# Substitutions in a minibinder against a Bacteroidales serine-protein kinase

The target, a serine-protein kinase from Bacteroidales (possibly a single domain of it): MRYQNHLTLPNDVQEVPQLNAFVDEVCETAGLDMSTTMKINLAIEEAVVNVMNYAYPNGKGDVDIDAQINDEHLKFVISDSGTPFDPTVKAEVDTTLSAEQRSIGGLGIHLIRQIMDTINYERVDNKNLLTLSKIITKK

The starting minibinder, 66 residues long: SIAEERERIARRIIFQFASAFVLEILDNPDSSEEELQRIVDKYRQRLIDHGLSVSKLDFFARVLMQ

Co-folded model of the target and the binder:
């Protein structure tokens, strides 16, 4: 394990600038270019904002973002203690639809899948865990 | 407050349009610069029509089309 870092945010979308800065720092440490960094930031923002909006329907809670970099992968684990919610369930909608038509009906998971190489959801110990990874080819 | 809720809604809509723009670019990797500019202009106009900031979209377009 070459690098790891952690961020905890309250479930408030006003915290998104802090998330963006955290992801930028992680991607810079991984040596990623601006285009890739921007795309990953977009994917991570989508995943985290979903938690902020839906995991705690009756109250307040935290979202935790754990980042790990090794020689081959950049990994983000996004976790919350909210109600169970698997954001990957709606992803396999009709592929004949245009991107514009998909944007009406829940664009977020499609965007994440186009940017990240793997996505995995688990419900463990009363936590939602969403793992997003990107293959990084250094040098 | 009503002002805070309007800002939250606006940020969500801006993000949704910027995300749709990025996805359309990713879905059309062989597009010419002219075609990419038309995609940018389409989403930019939608934001303008909603009275919303275009700055996030313009940033994404600059980075993706460099």
């Amino acid at each position: 394990m070459r690098y790891q870092n952690h961020l905890t945010l309250p479930n408030d979308v006003q915290e998104v600038p802090q998330l963006n800065a955290f992801v930028d720092e992680v991607c810079e440490t991984a040596g990623l270019d601006m285009s890739t960094t921007m795309k990953i930031n977009l994917a991570i923002e989508e995943a985290v904002v979903n938690v902020m909006n839906y995991a705690y329907p009756n109250g307040k809670g935290d979202v935790d973002i754990d980042a790990q970099i090794n020689d081959e992968h950049l990994k983000f684990v996004i976790s919350d203690s909210g109600t169970p919610f698997d954001p990957t369930v709606k992803a396999e909608v009709d592929t004949t639809l245009s991107a514009e038509q998909r944007s009406i009906g829940g664009l977020g998971i499609h965007l994440i899948r186009q940017i990240m190489d793997t996505i995995n959801y688990e419900r463990v110990d009363n936590k939602n865990l969403l793992t997003l990874s990107k293959i990084i080819t250094k040098k | 407050s009503i002002a805070e809720e309007r800002e939250r809604i606006a940020r969500r809509i801006i993000f949704q349009f910027a995300s749709a723009f990025v996805l359309e670019i990713l879905d059309n990797p062989d597009s010419s610069e002219e075609e990419l500019q038309r995609i940018v202009d389409k989403y930019r106009q939608r934001l303008i029509d909603h009275g919303l900031s275009v700055s996030k979209l313009d940033f994404f377009a600059r980075v993706l089309m460099q």

The site was largely helical. Target residues Met34, Met38, Leu42, Leu107, Leu111 and Ile115 offered hydrophobic surface, accompanied by Lys39, Gln114 and the acidic pair Glu45 and Glu46. The binder faced them with the first and third of its three helices.

All structures and outcomes here were computed, so they are plausible predictions that no measurement has confirmed. Each step was compared with the baseline, the best design up to that point.

## Step 1: Glutamate in place of Tyr43, proline in place of Arg46, arginine in place of Val63

The binder's Val63, in helix 3, lay against target Met34, Ser35 and Met38, while Tyr43 and Arg46, in helix 2, made no lasting contact. The predicted effect was negative, and no reliable binding arrangement emerged. A charge beside the methionines, a helix-breaking proline or the lost tyrosine could each have been responsible.

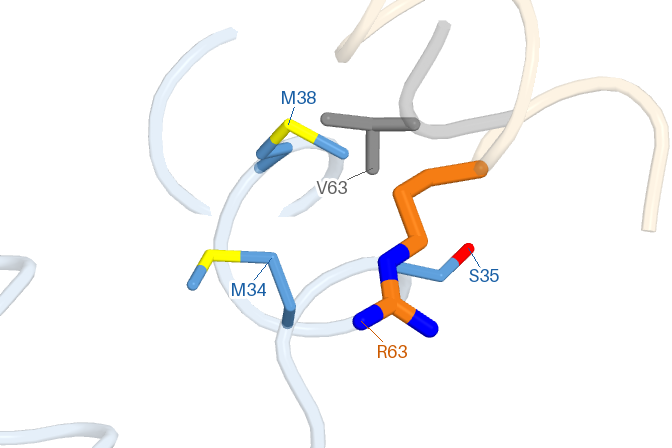
Arginine (orange) in place of Val63 (gray), with target Met34, Ser35 and Met38 (blue). These views use one predicted model apiece and draw its polar contacts as dashes; the discussion ignores those that don't recur across predictions.

## Step 2: Asparagine in place of Gln66

The binder's last residue had no regular partner on the target. Shortening it left predicted binding essentially unchanged. Asparagine found no partner either, and the baseline stood.

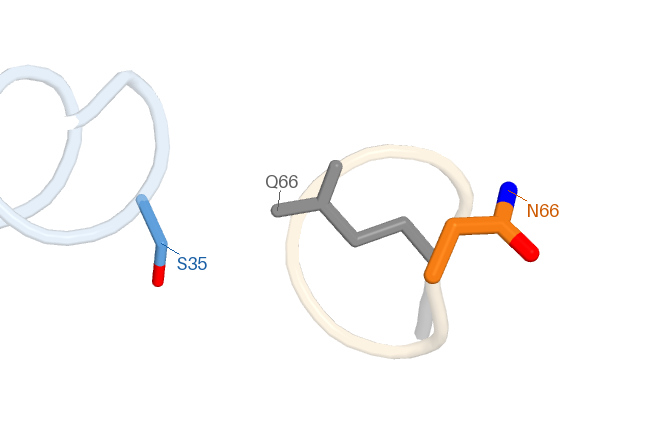
Asparagine in place of Gln66, with target Ser35.

## Step 3: Valine in place of Tyr43

This helix 2 tyrosine, which did not engage the target, was now replaced alone. The variant was expected to be a much weaker binder and could not be placed with confidence. Interface contacts did not explain this; the tyrosine may have supported the binder's own fold.

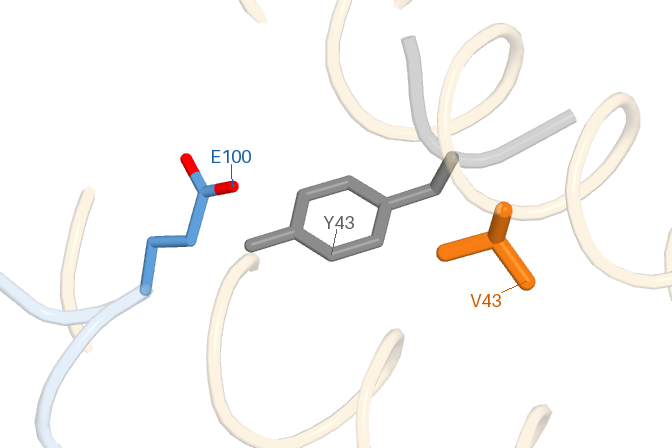
Valine in place of Tyr43, overlaid on the baseline pose, with target Glu100.

## Step 4: Methionine in place of Leu26

Leu26, in binder helix 1, only grazed target Lys39, Gln114 and Ile115. The predicted effect was positive, and the variant became the baseline. Methionine packed against all three, probably because its longer, flexible chain reached farther. The binder's Ser19 also gained contact with target Leu111.

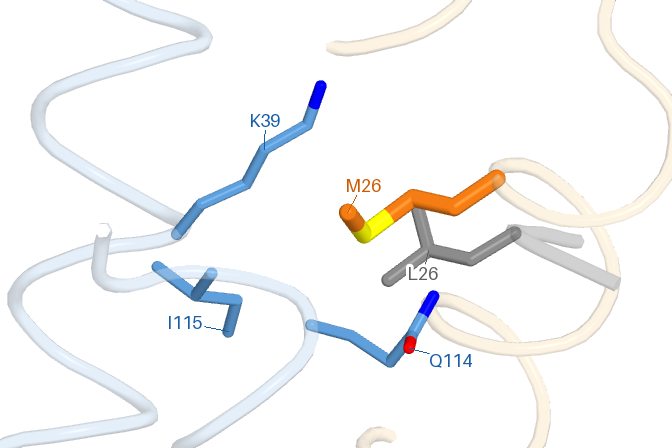
Methionine in place of Leu26, with target Lys39, Gln114 and Ile115.

## Step 5: Arginine in place of Phe15, asparagine in place of His50, threonine in place of Val54

Phe15, in binder helix 1, rested on target Leu42, Glu45 and Glu46. His50, in helix 2, brushed target Glu100, and Val54, in helix 3, had no partner. A weaker binder was expected.

Arg15 formed a salt bridge with target Glu46 and touched Glu45 and Val49, but left Leu42. The other new residues made no steady contact, although binder Lys56 paired with target Glu45. The charge pairs may not have repaid the lost hydrophobic packing, but no substitution was isolated.

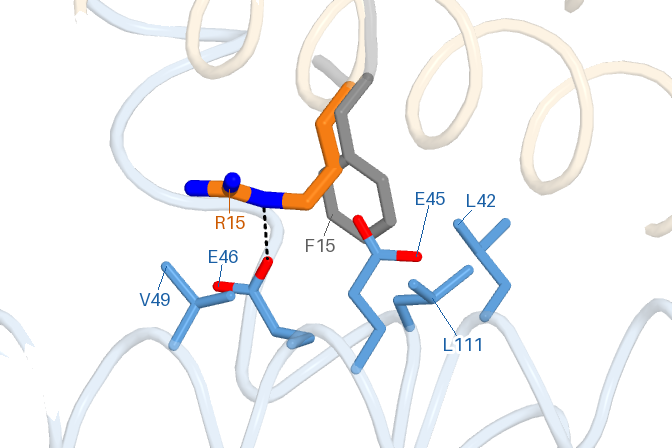
Arginine in place of Phe15, with target Leu42, Glu45, Glu46 and Val49.

## Step 6: Glutamate in place of Arg12, isoleucine in place of Phe17, aspartate in place of Phe60

In binder helix 1, Arg12 had no steady contact and Phe17 met target Ile104. Phe60, in helix 3, covered target Met38 and Leu42. The predicted effect was strongly negative, leaving no dependable pose. Removing two aromatic rings, or adding negative charge near an acidic patch, might have done the damage.

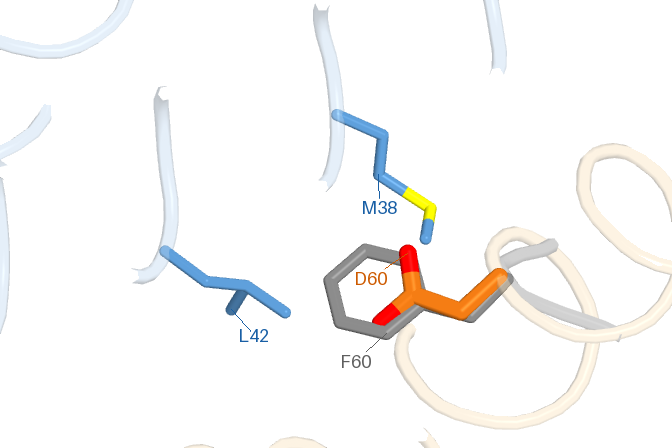
Aspartate in place of Phe60, overlaid on the baseline pose, with target Met38 and Leu42.

## Step 7: Isoleucine in place of Leu23

Leu23, in binder helix 1, nestled among target Leu107, His110, Leu111 and Gln114. Its isomer was expected to give a weaker binder. Isoleucine kept the first three contacts but lost Gln114, which instead hydrogen-bonded to binder Asp27. Branching nearer the backbone apparently fitted this pocket less well.

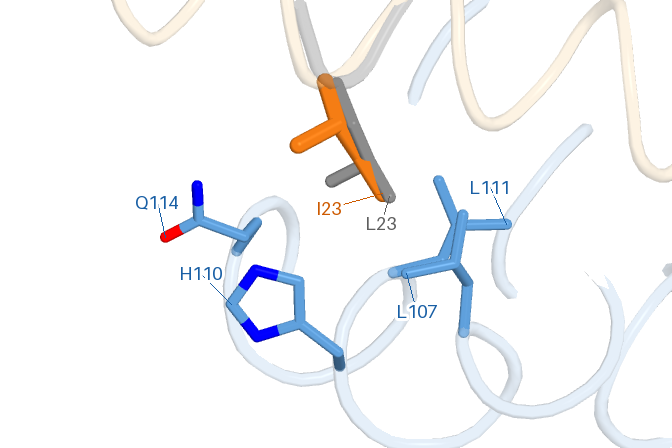
Isoleucine in place of Leu23, with target Leu107, His110, Leu111 and Gln114.

## Step 8: Aspartate in place of Arg11

From binder helix 1, Arg11 hydrogen-bonded to the backbone of target Val13. Reversing its charge had a neutral predicted effect, and the baseline stayed. Aspartate made no lasting contact, suggesting that the bond had contributed little.

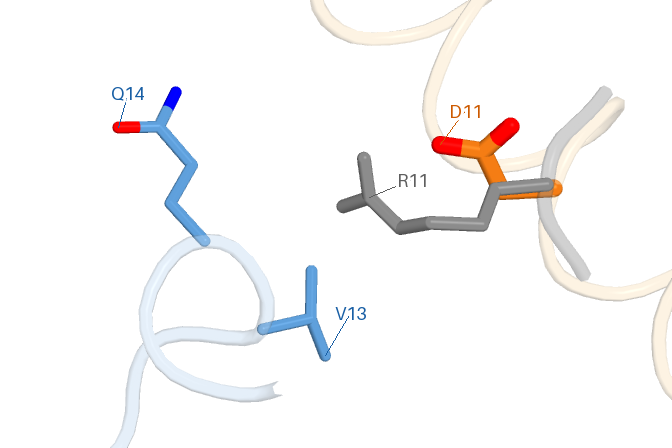
Aspartate in place of Arg11, with target Val13 and Gln14.

## Step 9: Isoleucine in place of Arg11, threonine in place of Ile13, leucine in place of Gln16

Along binder helix 1, Arg11 bonded to target Val13, Ile13 skimmed target Gln101, and Gln16 skimmed both Gln101 and Ile104. Together the substitutions had a negative predicted effect. Of these contacts, only a light touch from Leu16 to Ile104 survived. Several small losses may have added up.

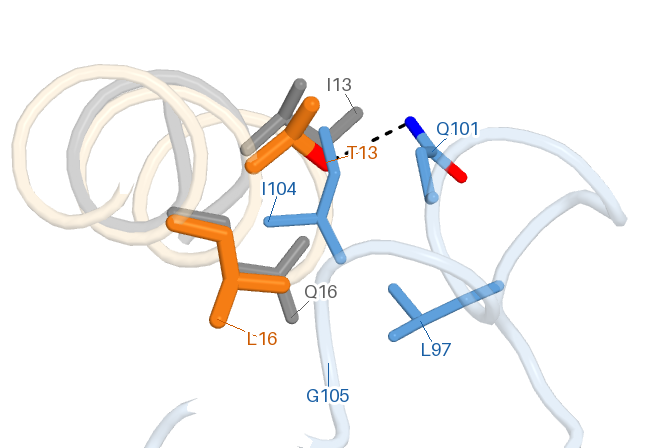
Leucine in place of Gln16 and threonine in place of Ile13, with target Leu97, Gln101, Ile104 and Gly105.

## Step 10: Asparagine in place of Met26

The binder's Met26 lay against target Lys39, Gln114 and Ile115. With asparagine, the design was expected to be a far weaker binder, and its placement became uncertain. A short polar group presumably could not reproduce methionine's packing.

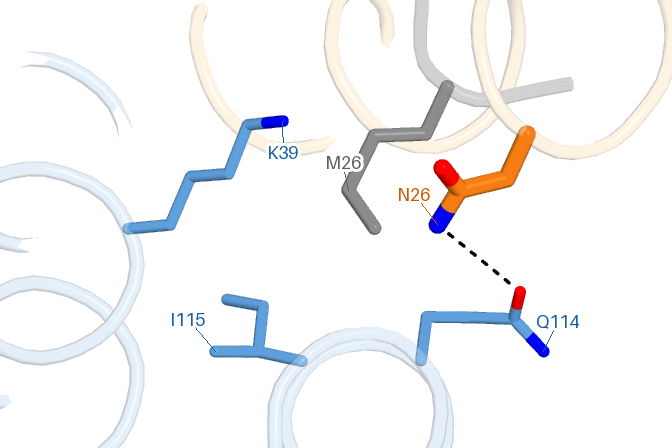
Asparagine in place of Met26, with target Lys39, Gln114 and Ile115.

## Step 11: Glutamine in place of Leu23

The binder's Leu23 contacted target Leu107, His110, Leu111 and Gln114. Here the predicted effect was large and negative, with no trustworthy pose. Burying an amide between two target leucines was probably costly.

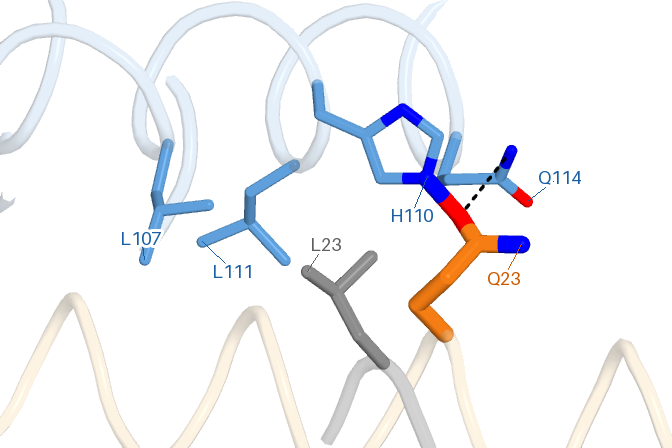
Glutamine in place of Leu23, with target Leu107, His110, Leu111 and Gln114.

## Step 12: Valine in place of Ala18, aspartate in place of Phe60, leucine in place of Met65

The binder's Phe60 sat on target Met38 and Leu42, whereas Ala18 (helix 1) and Met65 (helix 3) lacked steady contacts. This combination was expected to be a stronger binder, and all three substitutions entered the baseline.

Asp60 retained only Met38, while Val18 lightly touched Leu42. Target Met38 also gained binder Val22 as a partner and lost Val63. Helix 1 may have taken over some packing, though no single substitution could be credited. Aspartate at 60, also present in step 6, was evidently tolerable in this setting.

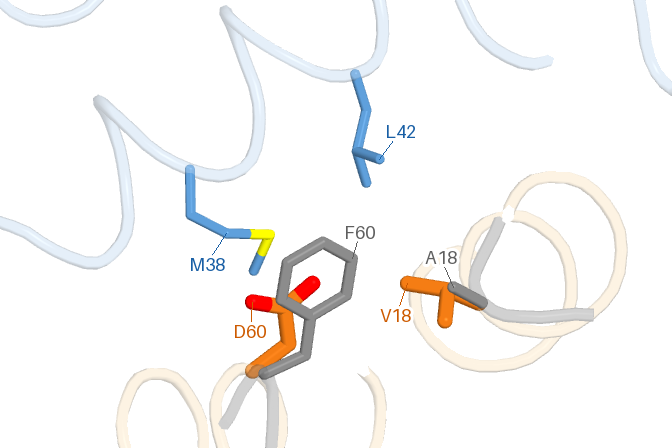
Aspartate in place of Phe60 and valine in place of Ala18, with target Met38 and Leu42.

## Step 13: Serine in place of Arg11, isoleucine in place of Gln16, tyrosine in place of Met26

In this baseline, binder Arg11 had no regular partner, Gln16 grazed target Ile104 and Gly105, and Met26 met target Lys39, Gln114 and Ile115. A much weaker binder was expected, and no reliable complex emerged. Tyrosine may have been too bulky at 26, but the other substitutions could have contributed.

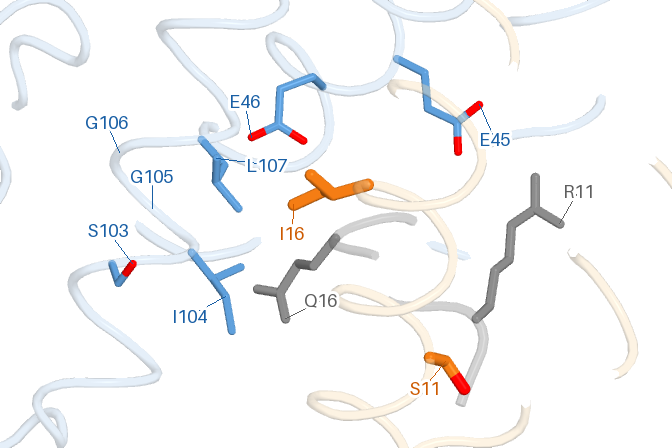
Isoleucine in place of Gln16 and serine in place of Arg11, with target Glu45, Glu46 and Ser103 through Leu107.

## Step 14: Threonine in place of Ile14

Ile14, in binder helix 1, made no sustained target contact. The predicted effect was neutral. Threonine likewise stayed out of the interface and was not kept.

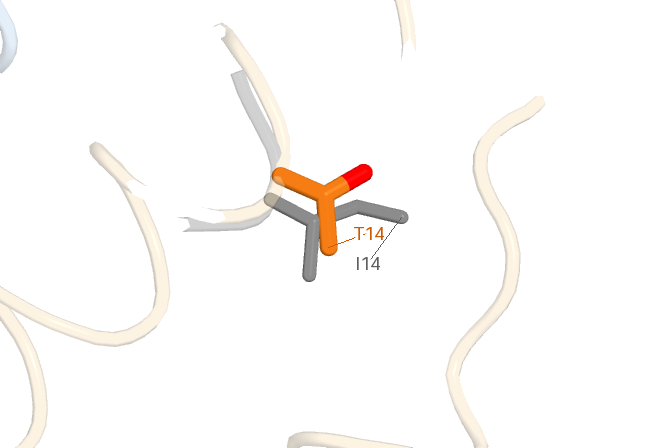
Threonine in place of Ile14, with no target residue near enough to draw.

## Step 15: Leucine in place of Phe21

Phe21, also in binder helix 1, had no regular target partner. The variant was expected to be a stronger binder and became the baseline. Leucine had no partner either, so contacts did not explain the gain; better packing within the binder was one possibility.

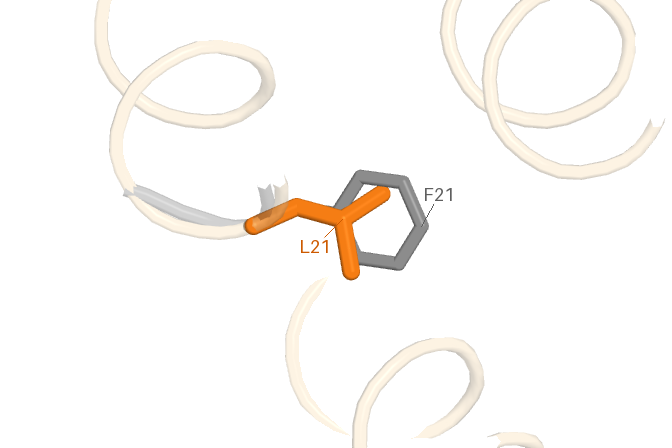
Leucine in place of Phe21, with no target residue near enough to draw.

## Step 16: Lysine in place of Phe15

The binder's Phe15 still rested on target Leu42, Glu45 and Glu46. Replacing it alone had a negative predicted effect.

Lysine touched Leu42 and formed salt bridges with both glutamates. Binder Val22 gained target Lys39 and Ile115, and Met26 gained Ile115, but binder Phe17, Val18 and Ser19 lost target Ile104, Leu42 and Leu111, respectively. As in step 5, charge pairing seemed a poor exchange for the aromatic ring.

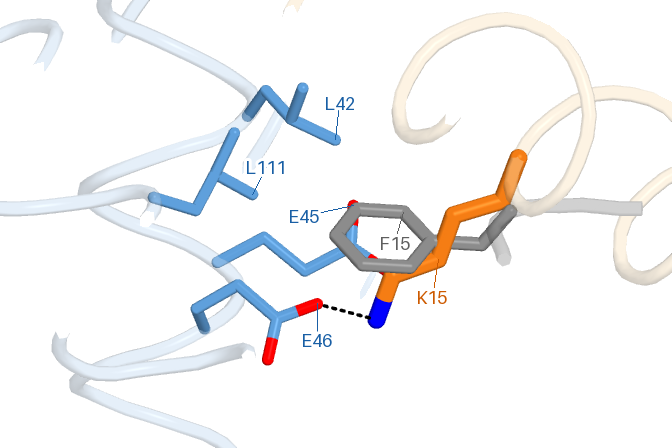
Lysine in place of Phe15, with target Leu42, Glu45, Glu46 and Leu111.

## Step 17: Serine in place of Arg8, histidine in place of Arg12, methionine in place of Val63

In binder helix 1, Arg8 leaned on target Gln14 and Arg12 now formed a salt bridge with target Glu46. Val63 touched target Met34 and Ser35. The resulting design was expected to be a weaker binder.

Ser8 only brushed target Val13 and Gln14, and His12 traded the bridge for a light touch on target Val49. Met63 kept valine's partners, and binder Arg11 reached target Pro17. The lost arginine contacts were a plausible, unisolated cause.

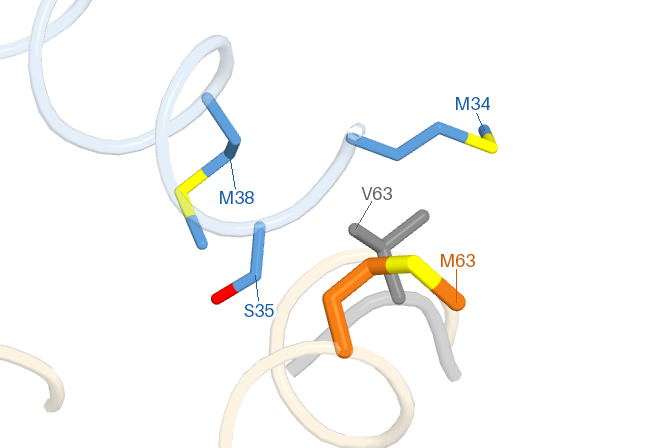
Methionine in place of Val63, with target Met34, Ser35 and Met38.

## Step 18: Alanine in place of Asp60

Asp60, in binder helix 3, lay against target Met38. Predicted binding hardly changed, so aspartate stayed. Alanine kept that contact, suggesting that the charge was unnecessary. Elsewhere, binder Val22 moved from target Met38 to Lys39, binder Glu24 met target Ala99, binder Asp27 paired with target Arg102, and binder Phe17 lost target Ile104.

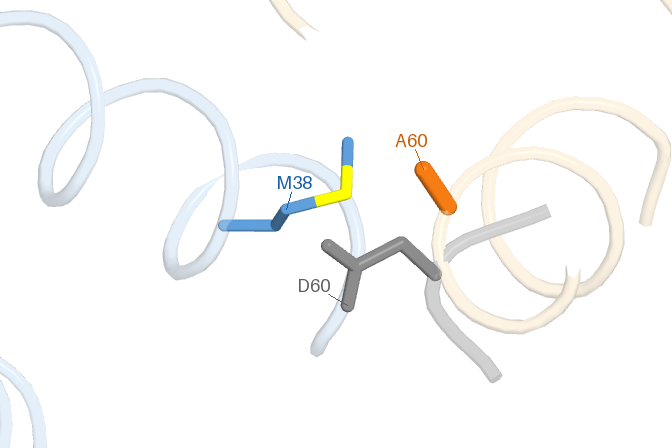
Alanine in place of Asp60, with target Met38.

## The final design and what the target favors

The best design overall came from step 15: SIAEERERIARRIIFQFVSALVLEIMDNPDSSEEELQRIVDKYRQRLIDHGLSVSKLDFDARVLLQ

It carried valine in place of Ala18, leucine in place of Phe21, methionine in place of Leu26, aspartate in place of Phe60 and leucine in place of Met65. It was expected to be a far stronger binder than the starting design, with a confidently modelled interface.

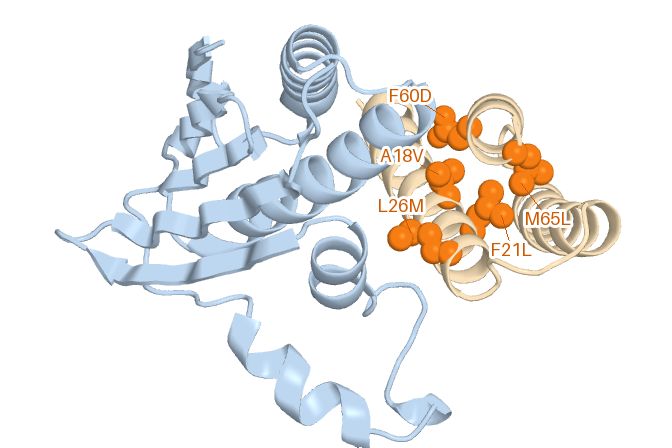
The final complex, with the target pale blue, the binder pale orange and the substituted side chains as orange spheres.

The predictions favored a mainly hydrophobic face on binder helix 1: phenylalanine at 15 over target Leu42 and the glutamates, leucine at 23 beside target Leu107 and Leu111, and a long, flexible methionine at 26 reaching target Lys39 and Gln114. Binder Val18, Val22, Val63 and Leu64 completed the cover over target Met34, Met38 and Leu42, and position 60 accepted aspartate or alanine. Keeping Arg8 and Arg12 was favored less certainly. Away from the interface, the predictions preferred tyrosine at 43 and leucine at 21. They argued against trading the ring at 15 for salt bridges, placing isoleucine at 23, or putting polar amides at 23 or 26.